The target is CGG triplet repeat-binding protein 1 from Trichinella, possibly a single domain of it.

Target sequence: MPKVKSKPSKKLIDLVNEYGSDILSTDNTVLFCKACGKTINHEKKYFVYQHLQTAKHKSATEKMKTEISDRTMHGIH

Starting nanobody, numbered sequentially along the chain: QVQLQESGGGLVQPGGSLRLSCAASGDFSSINDVGWYRQAPGHQRELVAVKYSGGETDYTESVKGRFTISRDNARKMVYLQMNSLKPEDTAVYYCNAFRRWRRGGLTRFYTYWGQGTQVTVSS

Co-folded model of the target and the binder:
Amino acid sequence: MPKVKSKPSKKLIDLVNEYGSDILSTDNTVLFCKACGKTINHEKKYFVYQHLQTAKHKSATEKMKTEISDRTMHGIH
Amino acid sequence: QVQLQESGGGLVQPGGSLRLSCAASGDFSSINDVGWYRQAPGHQRELVAVKYSGGETDYTESVKGRFTISRDNARKMVYLQMNSLKPEDTAVYYCNAFRRWRRGGLTRFYTYWGQGTQVTVSS
Repeated sequence: MPKVKSKPSKKLIDLVNEYGSDILSTDNTVLFCKACGKTINHEKKYFVYQHLQTAKHKSATEKMKTEISDRTMHGIH
Repeated sequence: QVQLQESGGGLVQPGGSLRLSCAASGDFSSINDVGWYRQAPGHQRELVAVKYSGGETDYTESVKGRFTISRDNARKMVYLQMNSLKPEDTAVYYCNAFRRWRRGGLTRFYTYWGQGTQVTVSS
């Protein structure tokens, strides 16, 4: 079967690396936001950029950071 | 921390041009992506243009080919050149900065906004 499509897995992996694997993940076909628990439209990069700036995403990441920070920072004092 | 202040807005005839400027103060070198949003009365704030840290740019479809975003790190400036302006471009324009910070597998995002500058395109 001839290859007529680009390799979207590299683009998706690049997005995960750029924005952090603690926030985004991919199975090489969809881009998933772990903080919001949903897939993100990645047809254009700016759709990802816009999602990351929404109030819902910001709130979701703050809750996630607080939970992780509490676990890692606990026990110093 | 970064503070942003826009300038260059005003009244212009259809088909005219304006250049918006955004002056940054503070740690501009920490900013990954810069952008411009706009908001017309009764509408949600919408993305107009973004310039990513790698130099790639994106534009909303309605401004493609007419608007150009640029960034000058030495002067701590972000620009939006707006050509072939239409009445539909009338809005308050906001400079936007986006910082990604990562340590120990944790990622934090910081978003900064200017106060806005009015652009009015009327015949």

All structures and outcomes here come from computation, and none has been measured.

## Mutant 1: Y52F and D58G

With Y52F and D58G in CDR2, binding is expected to stay about level with the starting design. The binder's Tyr52 and Asp58 each hydrogen-bond to the backbone of target Tyr46. Both bonds disappear, but Phe52 still rests against target Lys45 and Tyr49, and binder Thr111 gains a hydrogen bond to target Gln53. The lost bonds seem dispensable or compensated. The starting design stays.

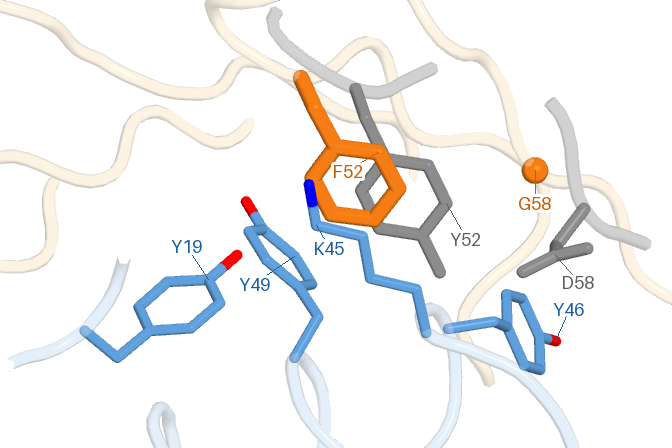
Y52F and D58G, with old side chains gray, new ones orange, and target Tyr19, Lys45, Tyr46 and Tyr49 blue. In every panel, a dashed line is a polar contact in that particular model; only those that persist from model to model count as bonds in the text.

## Mutant 2: T107Y

T107Y, in CDR3, lowers predicted affinity. The binder's Thr107 hydrogen-bonds to target Asp22 through both side chain and backbone, and touches target Ile23. The mutant cannot be placed reliably on the target. Tyrosine's hydroxyl sits at the end of a long ring, probably too far out to do threonine's job. Thr107 stays.

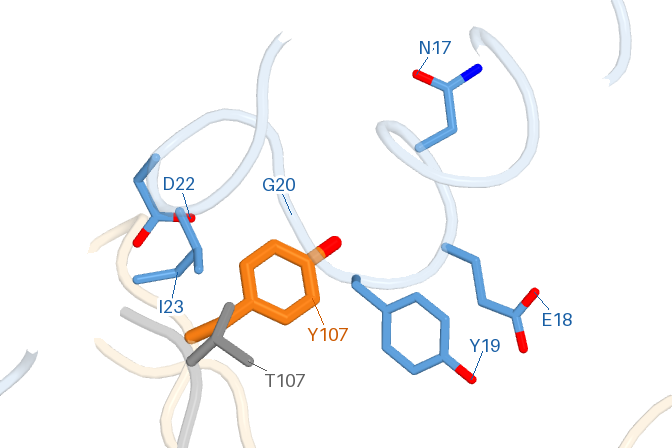
T107Y near target Glu18, Tyr19, Asp22 and Ile23.

## Mutant 3: F109Y

F109Y, also in CDR3, is predicted to enhance affinity. The binder's Phe109 nestles among target Tyr19, Ile23, Leu52 and His57. Tyrosine keeps the last three contacts and hydrogen-bonds to the Tyr19 backbone, although binder Thr107 loses contact with target Ile23. The gain plausibly comes from adding a polar bond while preserving the ring. This becomes the best design so far.

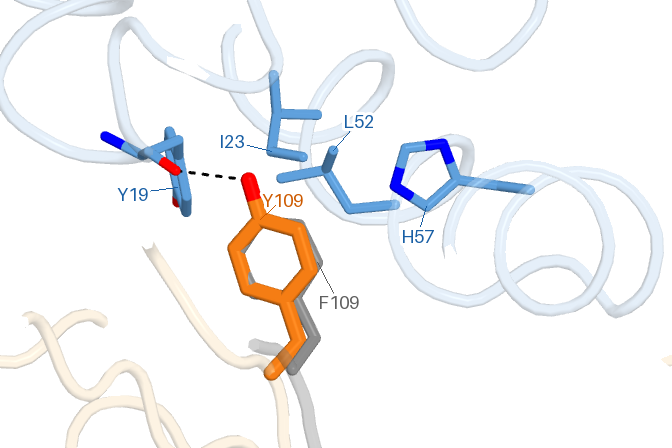
F109Y among target Tyr19, Ile23, Leu52 and His57.

## Mutant 4: G105T

For G105T, the computed result is weaker binding than the best design so far. Either residue at this CDR3 position only grazes target Asp22, while binder Glu56 loses its salt bridge to target Lys45. The local contacts offer no explanation, though the loop may need glycine's flexibility. Gly105 is kept.

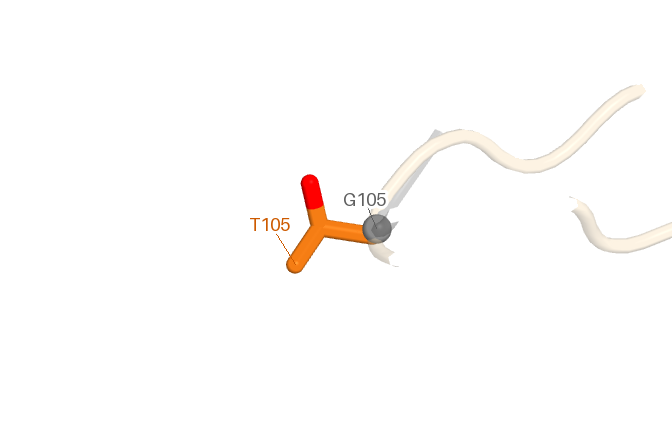
G105T, with no target residue close enough to draw.

## Mutant 5: Y59G

The predicted affinity with Y59G, in CDR2, exceeds that of the best design so far. Neither residue has much contact with target Tyr46, but the binder's neighboring Thr60 now settles against it. Any benefit is probably indirect. The bridge from binder Glu56 to target Lys45 breaks here too, so its loss need not be costly. Y59G is carried forward alongside F109Y.

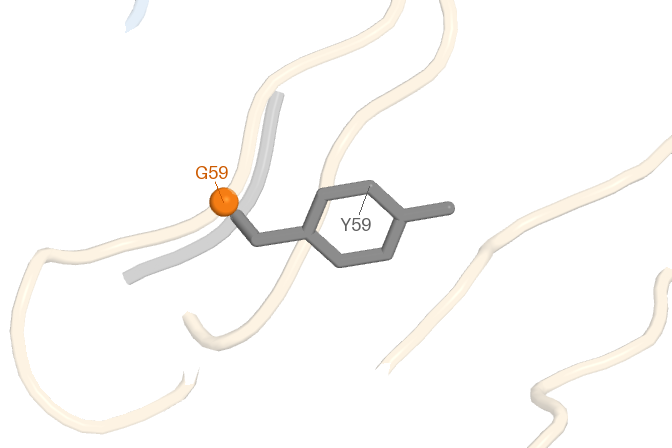
Y59G, with no target residue near enough to show.

## Mutant 6: Y52K

With Y52K, predicted binding deteriorates sharply. The binder's Tyr52 lies against target Lys45 and Tyr49 and bonds to the Tyr46 backbone, whereas the mutant has no dependable bound structure. Lysine removes the flat ring and would bring a positive charge close to target Lys45, and either could hurt. The replacement is dropped.

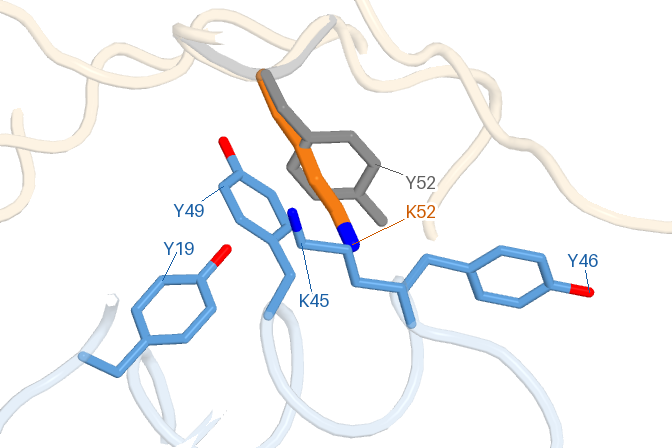
Y52K laid onto the earlier design's pose, near target Lys45, Tyr46 and Tyr49.

## Mutant 7: T111D

Once T111D is introduced in CDR3, binding is expected to decrease. The binder's Thr111 touches target Gln53 and Lys58, and aspartate trades this packing for a salt bridge to Lys58. Contacts shift around target Tyr46, and two hydrogen bonds vanish: binder Asp33 to target Tyr19, and binder Asn96 to target Tyr49. The new charge pair apparently cannot offset these losses. Thr111 stays.

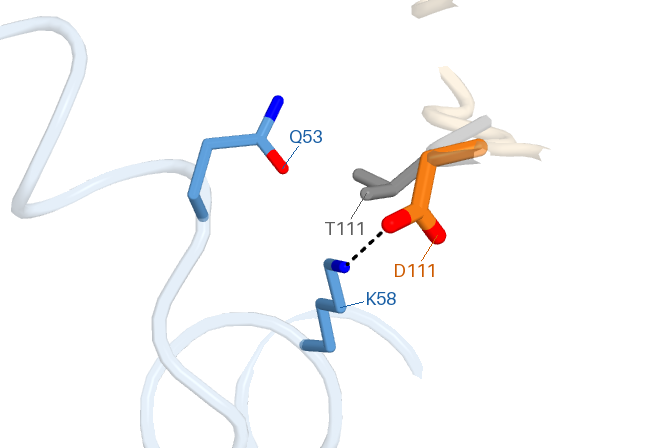
T111D beside target Gln53 and Lys58.

## Mutant 8: S53K and R100E

Together, S53K in CDR2 and R100E in CDR3 greatly lower modelled affinity. The binder's Ser53 hardly reaches target Glu18. Its Arg100, however, forms a salt bridge and a hydrogen bond with Glu18 and leans on target Tyr19. No reliable pose emerges for the mutant. Repulsion between the new glutamate and target Glu18 is a likely cause, but S53K may contribute. Neither is kept.

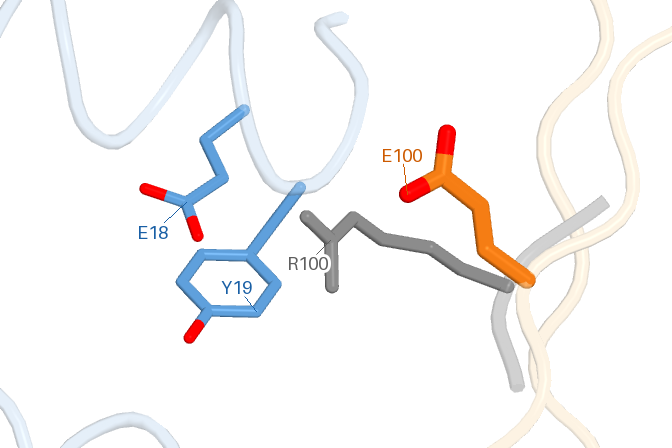
R100E near target Glu18 and Tyr19.

## Mutant 9: D33S and G35I

The CDR1 pair D33S and G35I is predicted to be strongly affinity-lowering. In the best design so far, binder Asp33 hydrogen-bonds to target Tyr19 and touches target Tyr49, which binder Gly35 just brushes. The mutant's placement is uncertain. Serine may be too short for the bond, or isoleucine may crowd Tyr49, and the two effects cannot be separated. Both are discarded.

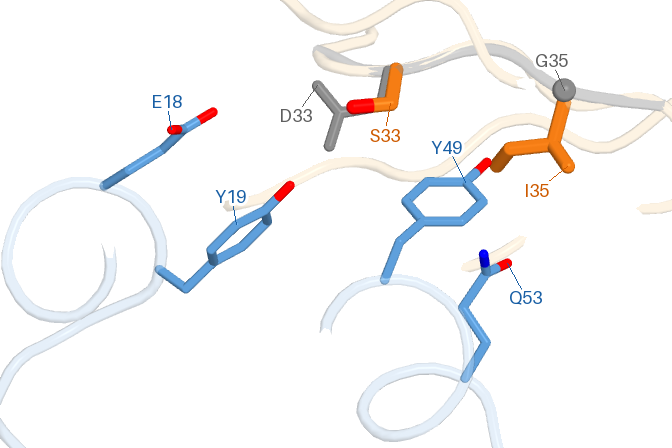
D33S and G35I laid onto the earlier design's pose, near target Glu18, Tyr19, Tyr49 and Gln53.

## Mutant 10: L106Q

The computation for L106Q, in CDR3, gives essentially unaltered binding. The binder's Leu106 touches target Ile68, while glutamine lies against target Lys65 instead. Since a polar side chain serves about as well, this hydrophobic contact seems to matter little. The best design so far is unchanged.

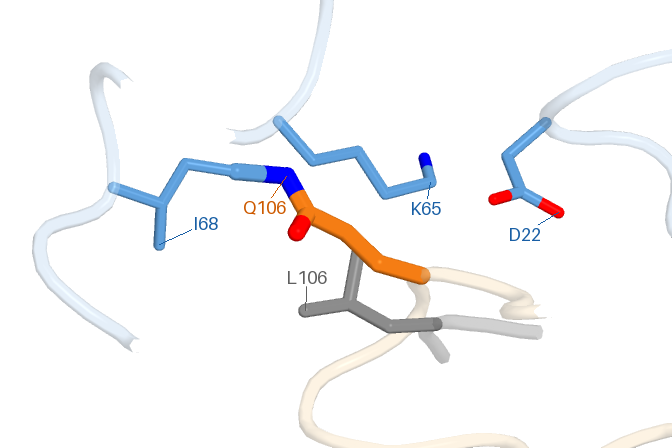
L106Q near target Asp22, Lys65 and Ile68.

## Mutant 11: N96I

The affinity expected with N96I, in CDR3, falls far short of the best design so far. The binder's Asn96 hydrogen-bonds to both target Tyr49 and Gln53. Isoleucine's side chain can make neither bond, which may be why the mutant finds no convincing pose. Asn96 is retained.

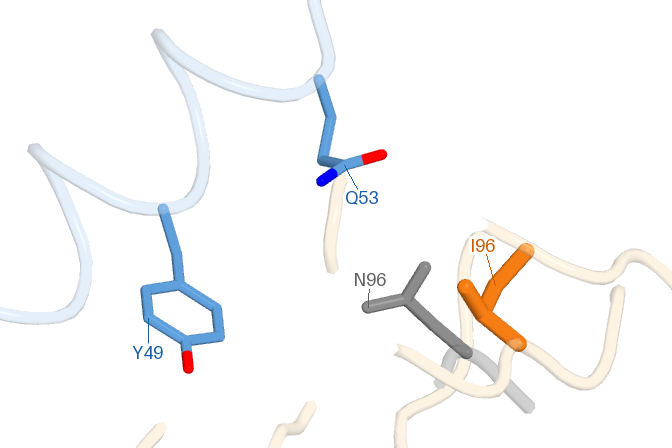
N96I beside target Tyr49 and Gln53.

## Mutant 12: V34I and Y109W

With V34I in CDR1 and Y109W in CDR3, modelled binding worsens greatly. The binder's Val34 scarcely meets target Tyr49, while its Tyr109 bonds to the backbone of target Tyr19 and fits against target Ile23, Leu52, His57 and Thr61. The mutant yields no trustworthy complex. Tryptophan lacks the hydroxyl and may be too bulky, though V34I could share responsibility. Neither is adopted.

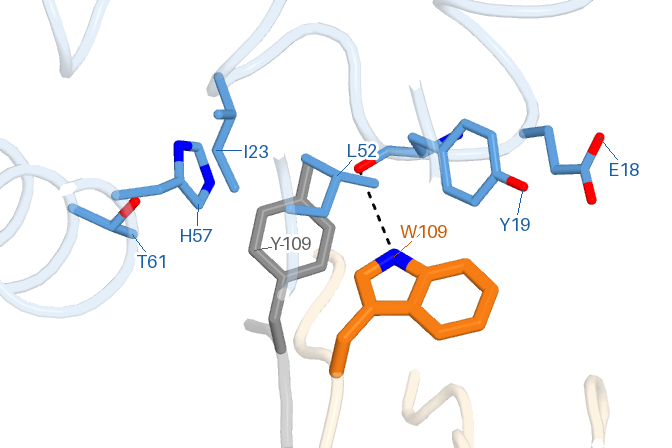
Y109W near target Tyr19, Ile23, Leu52, His57 and Thr61.

## Mutant 13: N96Y and L106Y

Once N96Y and L106Y are combined in CDR3, binding is expected to drop steeply. They replace the binder's asparagine that bonds to target Tyr49 and Gln53 and its leucine that touches target Ile68. The resulting pose is unreliable. Position 96 is the likelier cause, since N96I alone was damaging and L106Q was tolerated, but L106Y is untested by itself. Both are dropped.

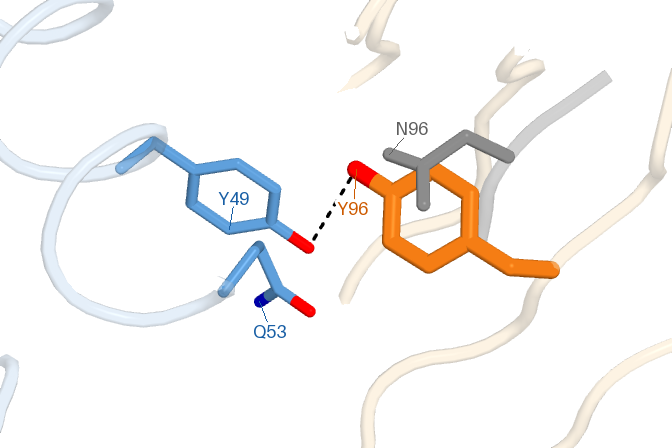
N96Y beside target Tyr49 and Gln53.

## Mutant 14: D33G

D33G, in CDR1, cuts predicted affinity severely. Glycine relieves a like-charge pairing between binder Asp33 and target Glu18, but gives up the hydrogen bond to target Tyr19 and most contact with target Tyr49. The salt bridge from binder Arg100 to target Glu18 also breaks, as does the bond from binder Tyr37 to target Gln53. New CDR2 contacts evidently do not compensate, suggesting that Asp33 helps organize the interface despite its charge. It stays.

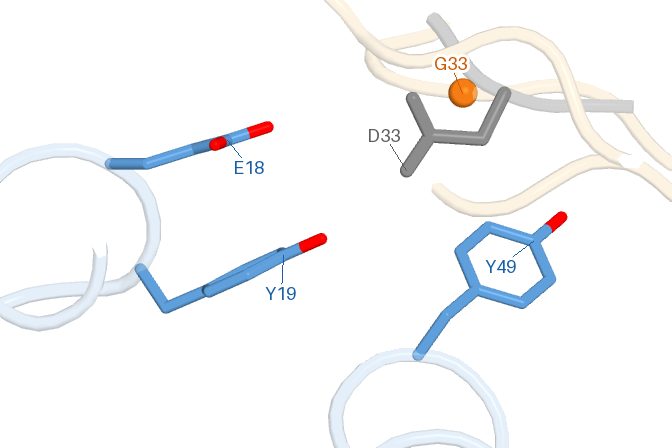
D33G near target Glu18, Tyr19 and Tyr49.

## Mutant 15: Y52F and R100Y

Y52F in CDR2 with R100Y in CDR3 is predicted to enhance affinity. The binder's Phe52 loses tyrosine's hydrogen bond but presses against target Lys45, Tyr46 and Tyr49. Its Tyr100 gives up arginine's salt bridge, yet hydrogen-bonds to target Glu18 and preserves the packing against Glu18 and Tyr19. Binder Thr111 gains a bond to target Gln53, while binder Tyr37 and Arg102 each lose one. Rings appear to suit both sites, but neither replacement is tested alone. Both join the best design so far.

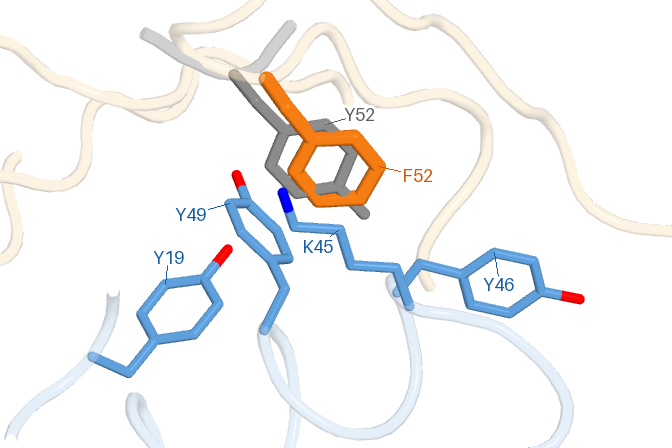
Y52F beside target Lys45, Tyr46 and Tyr49.

## Mutant 16: V50I and F52H

For V50I with F52H, both in CDR2, the computed result is much weaker binding. The binder's Val50 and Phe52 both rest on target Tyr49, with Phe52 also covering target Lys45 and Tyr46. The mutant has no well-defined pose. Isoleucine may overfill the space, or the smaller, more polar histidine may pack poorly. Neither is carried forward.

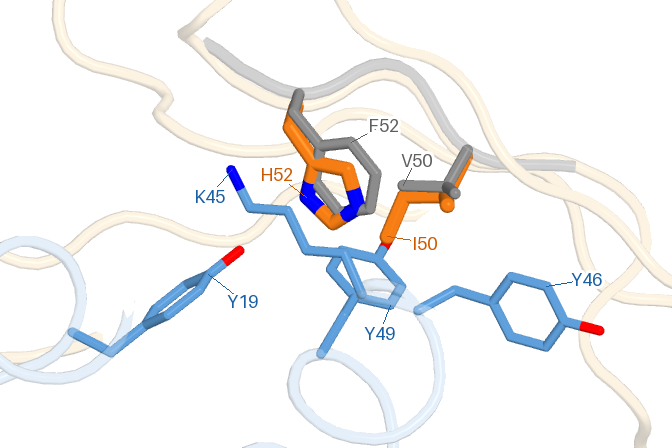
F52H and V50I laid onto the earlier design's pose, near target Lys45, Tyr46 and Tyr49.

## What the predictions favor

The best design overall is mutant 15, carrying Y52F, Y59G, R100Y and F109Y. It has a confidently modelled interface and is predicted to bind far better than the starting nanobody.

Final sequence: QVQLQESGGGLVQPGGSLRLSCAASGDFSSINDVGWYRQAPGHQRELVAVKFSGGETDGTESVKGRFTISRDNARKMVYLQMNSLKPEDTAVYYCNAFRYWRRGGLTRYYTYWGQGTQVTVSS

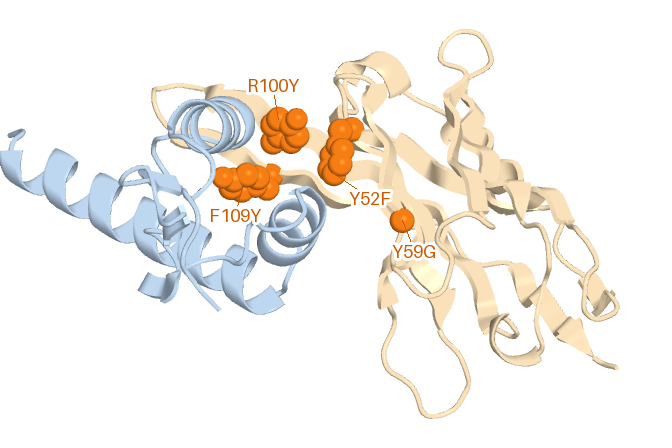
The final complex, with the target pale blue, the binder pale orange, and side chains that differ from the start as orange spheres.

The predictions favor a binder that covers the target's Tyr19, Tyr46 and Tyr49 with rings and hydrophobic side chains. Binder Leu47, Val50, Phe52 and Phe98 surround target Tyr49, and position 52 accommodates tyrosine or phenylalanine. Tyrosine is preferred at binder position 109, where it combines packing with a bond to the target backbone. It also suits position 100, at least alongside Phe52, so a salt bridge to target Glu18 appears optional.

Short polar side chains supply the other key contacts: binder Asp33 to target Tyr19, binder Asn96 to target Tyr49 and Gln53, and binder Thr107 to target Asp22. Glycine is favored at binder positions 59 and 105, probably for indirect reasons, while position 106 accepts leucine or glutamine.

The predictions argue against removing those short polar groups or replacing them with bulky ones, against lysine at binder position 52, and against aspartate at 111. Glutamate at 100, tryptophan at 109, histidine at 52 and isoleucine at 35 or 50 are also suspect, though each appears only in a pair. A charge change that looks attractive locally is disfavored when it costs the surrounding hydrogen bonds and packing.